Scientist: The target is the FDX-ACB domain of the phenylalanine--tRNA ligase beta subunit from Mycoplasmoides gallisepticum: DHYQEVTRDITFQLKNEVDFNSFINVINSFNKLSKWEIISIFDATNQIDTNKTYQPTKYTVRCYLKQGDKTYTTKEINQIFDELIDLMKTKQILI

Our binder is a nanobody, numbered sequentially, that starts as: QVQLQESGGGLVQAGGSLRLSCAASGNIFIIVYIGWYRQAPGKEREFVAAISTDGDIIYADSVKGRFTISRDNAKNTVYLQMNSLKPEDTAVYYCASLSGYYWGQGTQVTVSS

Computed backbone of the complex, before any changes:
């Protein structure tokens, strides 16, 4: 199989009450990914600690799509990731 | 090829402390976050903590404030300091990449009451 690997980086914020295990369980339940990896965490709160307005931590996840029997169109890719985002929102994971 | 090797497991009384180590070798440049999962008998494997090469840390809620993860990049070793241990922390602890693509063989931690 020589189809080019399809990846999408998603940057998001988790709700404060969400245990990271919940994120892991939800993303692993989305069966259209072959794997995923967090490639960065950005935490702007490392600035001066004076109770200034906190900017929530941002996570960037690289998602790898499972190979199909064809090359995905841009529309198909967008639909897959809309489904992932909708799943995470339905499961109360994302802000 | 990445190899992860745990050490430091054992038997400890409730309220006690234990420190786990995970030595990473091989093509470790492909792993940004290394950390720990655990699995108790009859339960699903769960994420515990992870740390990046830059020192960014993620903890599961169940261990926040009791466990501390750290990393020595010169030794390619990740440490899990486990304090205030409870019988519920009894499990096989696995060193792993955050997504679970690479795994160590596991080390048993048993917390007696």
């Amino acid at each position: 199989d020589h189809y080019q690997e399809v990846t999408r980086d998603i940057t998001f914020q988790l709700k404060n009450e969400v245990d990271f295990n919940s994120f892991i369980n939800v993303i692993n339940s989305f069966n259209k990914l072959s794997k995923w990896e967090i490639i960065s965490i950005f935490d702007a709160t490392n600035q001066i600690d004076t109770n200034k307005t906190y900017q929530p931590t941002k996570y960037t996840v690289r998602c790898y799509l499972k190979q199909g029997d064809k090359t995905y169109t841009t529309k198909e890719i967008n639909q897959i990731f809309d489904e992932l985002i909708d799943l995470m929102k339905t499961k109360q994971i994302l802000i | 090829q990445v190899q992860l090797q745990e050490s430091g497991g054992g038997l400890v009384q409730a309220g006690g402390s234990l420190r786990l180590s995970c030595a990473a070798s091989g093509n470790i440049f492909i792993i940004v976050y290394i950390g720990w999962y655990r699995q108790a008998p009859g339960k699903e494997r769960e994420f515990v903590a992870a740390i990046s090469t830059d020192g960014d840390i993620i903890y599961a809620d169940s261990v926040k404030g009791r466990f501390t993860i750290s990393r020595d990049n010169a030794k390619n070793t990740v440490y899990l300091q486990m304090n205030s241990l409870k019988p519920e922390d009894t499990a096989v602890y696995y060193c792993a990449s955050l997504s679970g693509y690479y795994w160590g063989q596991g080390t048993q931690v048993t917390v007696s009451s």

Where does it sit?

Colleague: On the target's helical Phe20, Asn21 and Ile24, strand residues Trp36, Ile38 and Ile41, and loop residue Asp19. All structures and binding changes here are computed, not measured in a lab.

Scientist: In the binder, CDR1's Tyr33 packs on target Ile38 and Ile41, Ile30 grazes target Glu37, and Tyr59 grazes target Asp19 and Phe20. What's I30V/Y33R/Y59H likely to do to binding?

Colleague: Likely nothing much, so the parent sequence stays. Arg33 keeps the packing, probably through its long hydrocarbon stem, and hydrogen-bonds to target Ile38's backbone. His59 makes no steady contact.

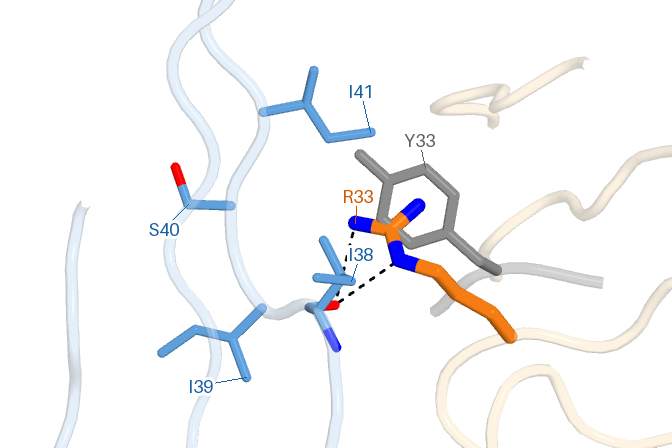
Y33R beside target Ile38 and Ile41, with the old side chain gray, the new one orange and target residues blue. Throughout, dashed lines are the polar contacts of just the one model drawn; the text follows the consensus of the predictions, so the two can differ.

Scientist: CDR3's Ser99 packs on target Trp36 and hydrogen-bonds to its backbone. Would I30S/Y33Q/S99I be a step backward?

Colleague: Yes, predicted binding worsens sharply, with no reliable pose. Branched isoleucine may fit poorly where serine sat.

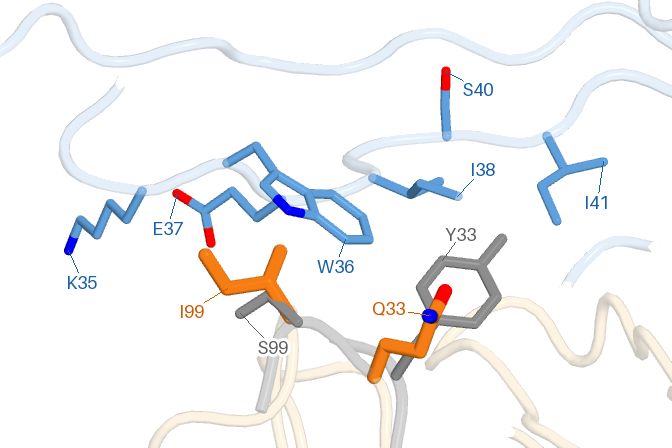
S99I and Y33Q on the parent's pose, near target Trp36, Ile38 and Ile41.

Scientist: CDR3's Leu98 rests on target Phe20 and Ile38. Does Y33W/L98S/S99Y give better affinity?

Colleague: No, far poorer predicted affinity, and no dependable placement. Serine probably leaves leucine's hydrophobic patch uncovered, though any of the edits could contribute.

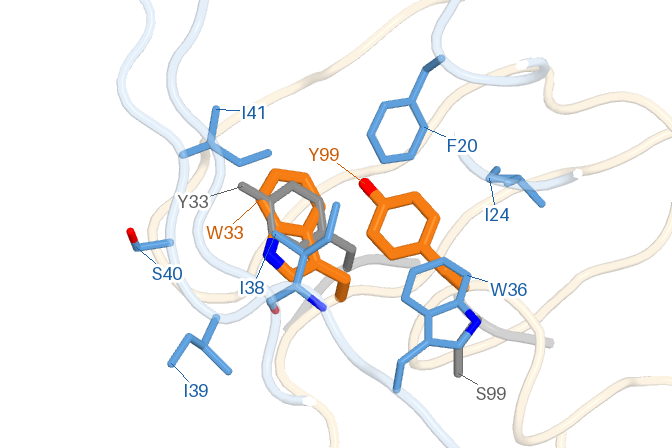
S99Y and Y33W near target Phe20, Trp36 and Ile38.

Scientist: CDR2's Ile58 packs on target Phe20 and Ile41. Does Y33F/I58V/L98D improve binding, or is it a liability?

Colleague: It's a serious predicted liability, leaving the pose unresolved. Burying aspartate's charge against hydrophobic side chains would be costly.

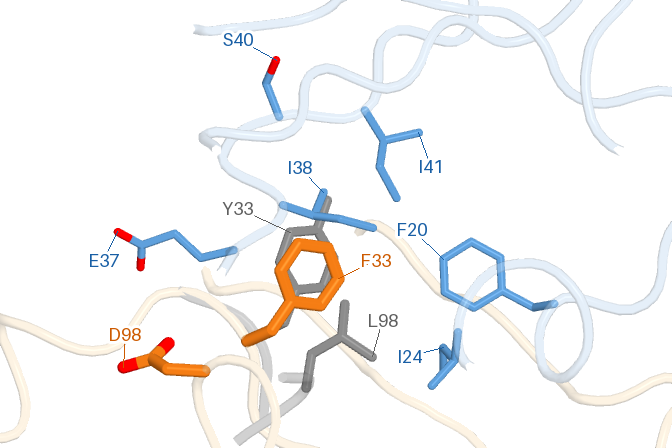
L98D and Y33F on the parent's pose, near target Phe20, Ile38 and Ile41.

Scientist: Describe how I58L/L98R binds, given that both old residues touch target Phe20.

Colleague: Much more weakly than the parent sequence, by prediction, and without a credible pose. Arginine brings charge to a greasy patch, while leucine shifts the branching at 58; either might disturb packing.

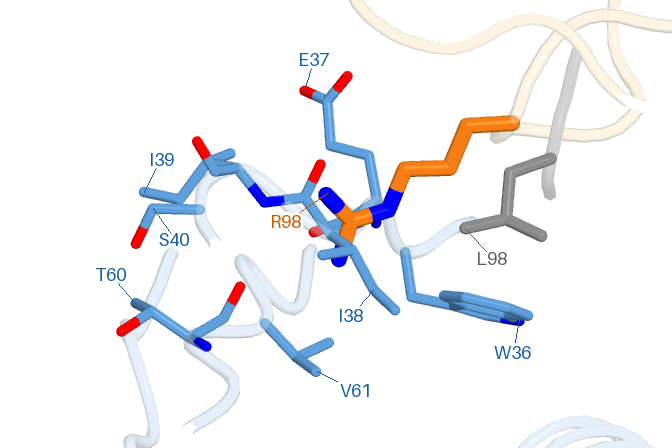
L98R on the parent's pose, near target Trp36, Glu37 and Ile38.

Scientist: What's L98V/S99M likely to do, replacing the CDR3 pair on target Phe20, Ile38 and Trp36?

Colleague: Likely diminish binding greatly, with no clear pose. Both newcomers are hydrophobic, so shape may matter: valine reaches less far, and methionine needs more room.

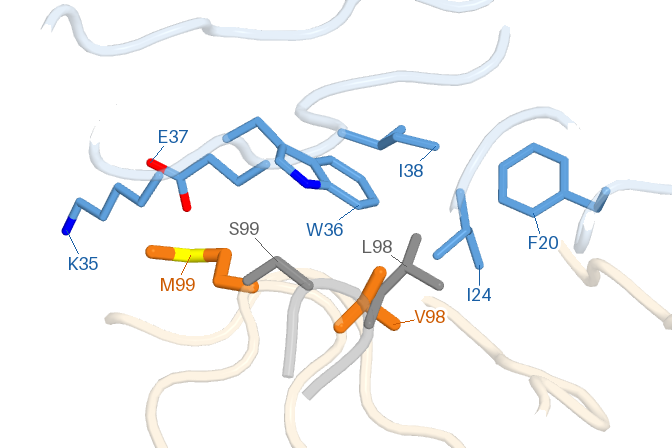
L98V and S99M on the parent's pose, near target Phe20, Trp36 and Ile38.

Scientist: Binder Val32 only brushes target Ile38. Would V32F/Y33W/S99A be a step backward?

Colleague: No, a predicted step forward, and it becomes the parent sequence. Trp33 packs on both target isoleucines and hydrogen-bonds to Ile38's backbone, plausibly anchoring CDR1. Ala99 keeps serine's packing without its hydrogen bond, and Phe32 makes only glancing contact. Binder Tyr101 gains a hydrogen bond to target Ser34's backbone, while Leu98 slips off target Phe20. No edit earns the credit alone.

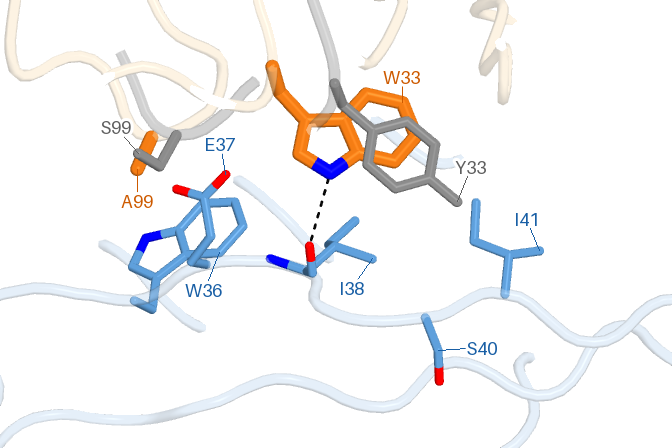
Y33W and S99A beside target Trp36, Ile38 and Ile41.

Scientist: Binder Ile34 has no steady contact, and CDR2's Asp56 skims target Ile41. Does I34L/D56F give better affinity?

Colleague: Yes, better predicted affinity, so both carry forward. Phe56 packs on target Ile41, perhaps burying more hydrophobic surface. Leu34 stays off the target but could act indirectly.

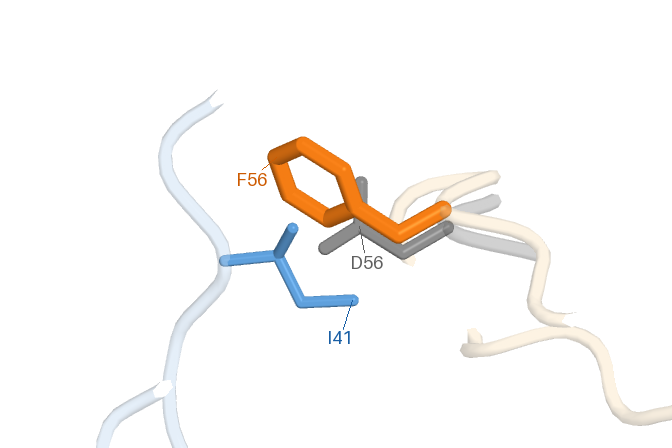
D56F beside target Ile41.

Scientist: Binder Tyr101 also leans on target Lys35, with Ala99 against target Trp36. Does I58D/A99V/Y101F improve binding, or is it a liability?

Colleague: A major predicted liability, with no trustworthy pose. Asp58 would put charge by target Phe20 and Ile41, and Val99 may crowd its neighbor.

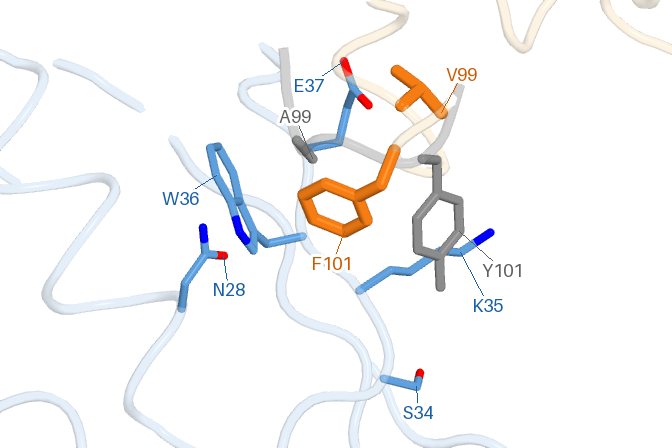
Y101F and A99V on the parent's pose, near target Ser34, Lys35 and Trp36.

Scientist: In this parent, Leu98 touches target Phe20, Trp36 and Ile38. Describe how I58V/L98D binds.

Colleague: It's predicted to bind far more weakly and finds no settled position. This pair fares badly even without Y33F, probably because it strips hydrophobic contact and adds charge.

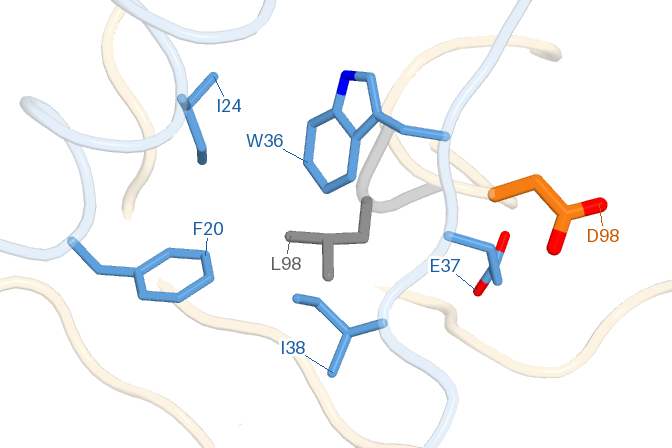
L98D on the parent's pose, near target Phe20, Trp36 and Ile38.

Scientist: Binder Phe32 grazes target Glu37 and Ile38, beside Trp33's backbone bond. What's F32S/W33F/L98R likely to do?

Colleague: Likely diminish binding severely; the pose is uncertain. Phenylalanine lacks tryptophan's hydrogen-bond donor, and arginine again meets a hydrophobic patch.

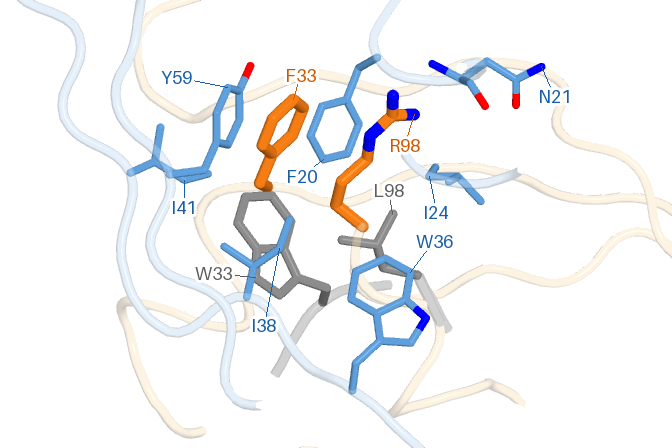
L98R and W33F near target Phe20, Trp36, Ile38 and Ile41.

Scientist: Would F32Y/W33F/I58V be a step backward? The old Trp33 and Ile58 share target Ile41.

Colleague: Yes, a large predicted one, with no convincing pose. The edits look conservative, but shrinking both side chains may loosen that shared packing.

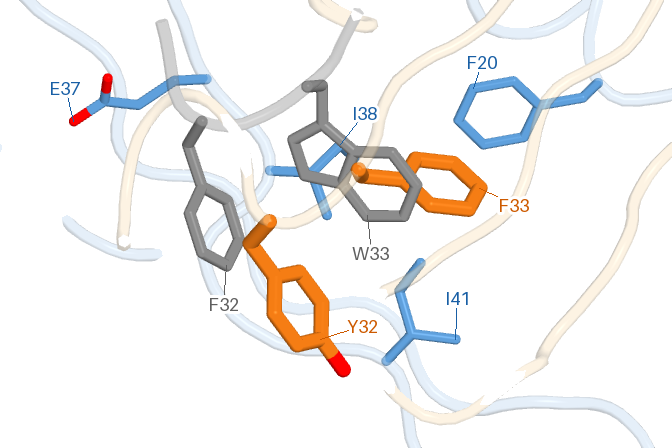
W33F and F32Y near target Glu37, Ile38 and Ile41.

Scientist: Does F32L/W33F/Y101R, changing residues that meet target Ile38 and Ser34, give better affinity?

Colleague: No, much poorer predicted affinity and no firm placement. W33F recurs, making its missing donor a suspect, though Arg101 might also repel target Lys35.

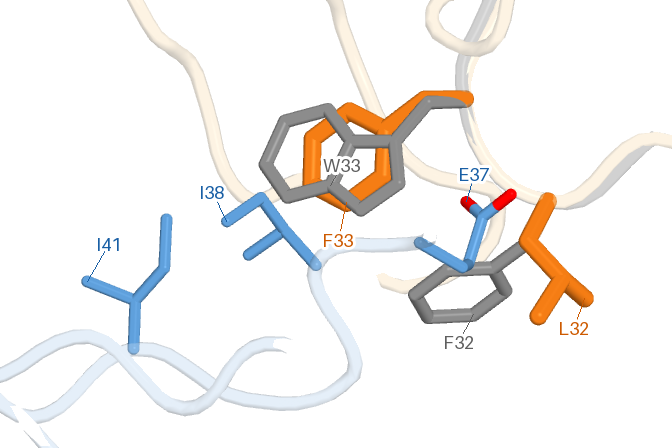
W33F and F32L on the parent's pose, near target Glu37, Ile38 and Ile41.

Scientist: Does F32N/I58N/L98K improve binding, or is it a liability? The old residues lie over target Phe20 and Ile38.

Colleague: It's a heavy predicted liability, without a reliable pose. Polar groups probably shed water here without finding new partners.

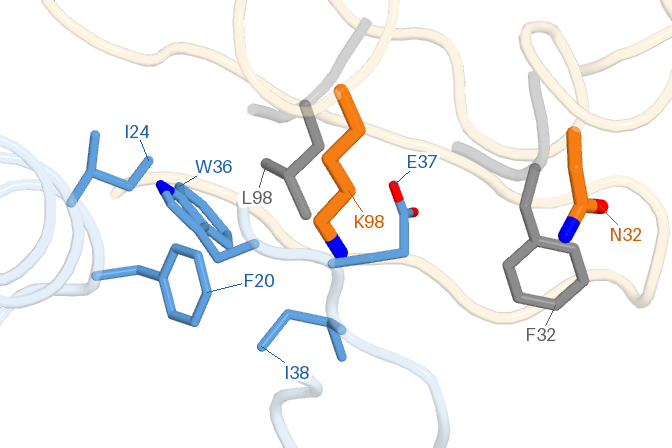
L98K and F32N on the parent's pose, near target Phe20, Trp36 and Ile38.

Scientist: Describe how F56D/A99G/Y101S binds. The old residues pack on target Ile41, Trp36 and Lys35, respectively.

Colleague: Far more weakly, in the prediction. All three contacts become marginal, and the bond to target Ser34 disappears. Glycine removes alanine's methyl and may also loosen CDR3.

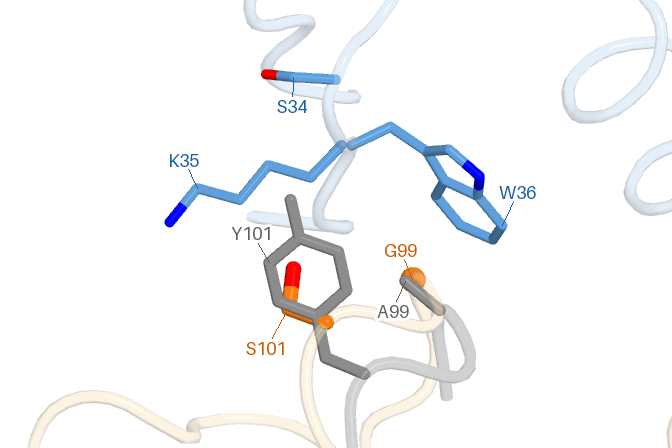
Y101S and A99G near target Ser34, Lys35 and Trp36.

Scientist: CDR1's Ile28 makes no steady contact. What's I28T/F56D/Y101S likely to do?

Colleague: Likely enhance binding, and it becomes the parent sequence. The contacts don't explain why: Thr28 and Ser101 have no steady partner, and Asp56 just skims target Ile41. Still, Phe56 and Tyr101 appear dispensable, which casts suspicion on A99G in the previous design, although I28T differs too.

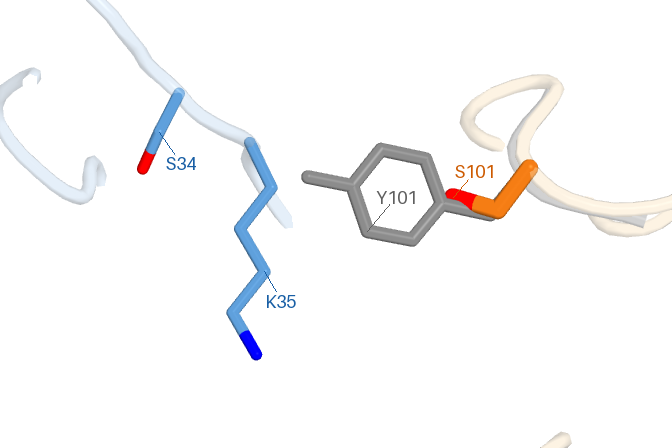
Y101S near target Ser34 and Lys35.

Scientist: Binder Asp56 and Ile57 brush target Ile41, and Ala99 still meets target Trp36. Would D56V/I57L/A99Y be a step backward?

Colleague: Yes, predicted binding worsens greatly, and no clear pose emerges. Tyrosine may be too bulky for alanine's place.

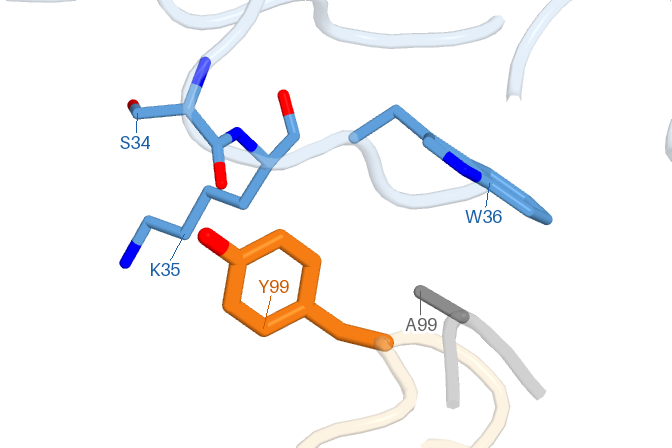
A99Y on the parent's pose, near target Ser34, Lys35 and Trp36.

Scientist: Binder Ile58 now packs on target Tyr59 as well as Phe20 and Ile41. Does F32V/I57F/I58Y give better affinity?

Colleague: No, far poorer predicted affinity, with the placement in doubt. A large ring may not fit the space isoleucine fills.

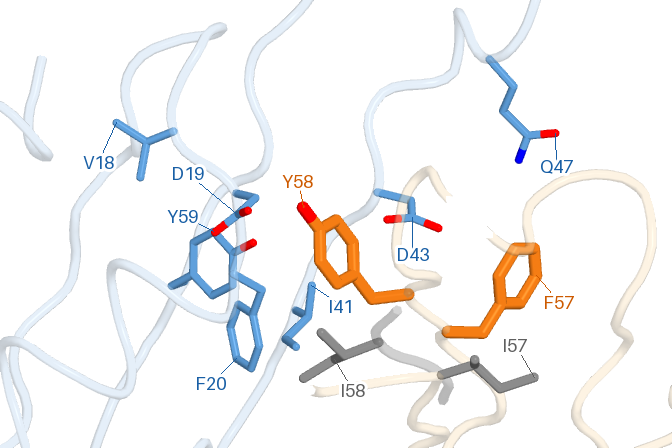
I58Y and I57F near target Phe20, Ile41 and Tyr59.

Scientist: Does D56N/I58L/A99D, at those contacts with target Ile41, Tyr59 and Trp36, improve binding, or is it a liability?

Colleague: It's a predicted liability, though a milder one. Asn56 still skims target Ile41, and Leu58 keeps target Phe20 and Ile41 but loses Tyr59. Asp99 packs on target Lys35 and Trp36 and hydrogen-bonds to the latter's backbone, which may not repay the cost of desolvating its charge.

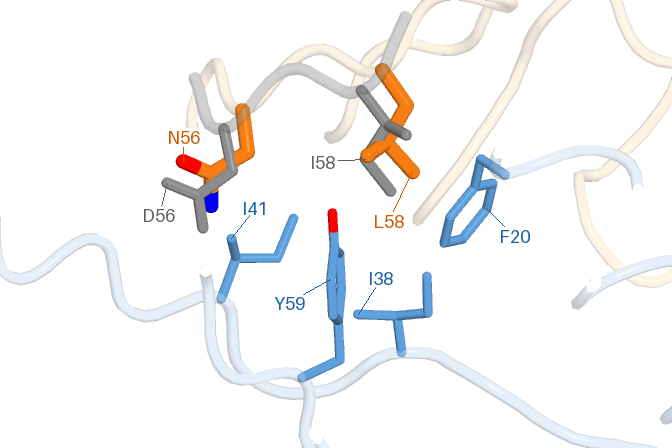
I58L and D56N near target Phe20, Ile41 and Tyr59.

Scientist: Which design comes out best overall?

Colleague: The one carrying I28T/V32F/Y33W/I34L/S99A/Y101S: QVQLQESGGGLVQAGGSLRLSCAASGNTFIIFWLGWYRQAPGKEREFVAAISTDGDIIYADSVKGRFTISRDNAKNTVYLQMNSLKPEDTAVYYCASLAGSYWGQGTQVTVSS

It's predicted to bind far better than the starting nanobody, with a moderately confident interface.

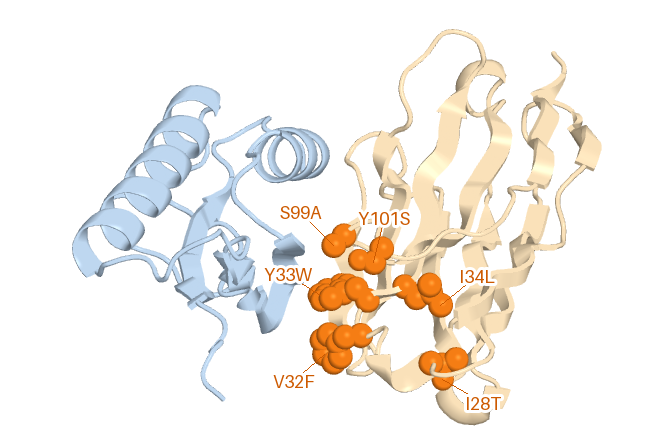
The final complex, with the target pale blue, the binder pale orange and side chains that differ from the start as orange spheres.

Scientist: So what does this target want from a binder?

Colleague: The predictions favor well-fitted hydrophobic packing with hydrogen bonds to the target's backbone. Binder Trp33 supplies both at target Ile38 and also covers Ile41. Ile58 suits target Phe20, Ile41 and Tyr59, while Leu98 suits target Trp36 and Ile38, with small Ala99 alongside on Trp36.

The binder's framework contributes too, though these residues are never varied. Phe47 packs on target Phe20 and Ile24 and makes a backbone hydrogen bond with Asn21, and Asp61 makes one with target Asp19 despite their like charges. Binder positions 56 and 101 seem to need no large side chain.

The predictions argue against polar, charged or reshaped side chains at 58 and 98, phenylalanine at 33, and glycine or bulk at 99. Since the edits always come in groups, each of those preferences remains an inference.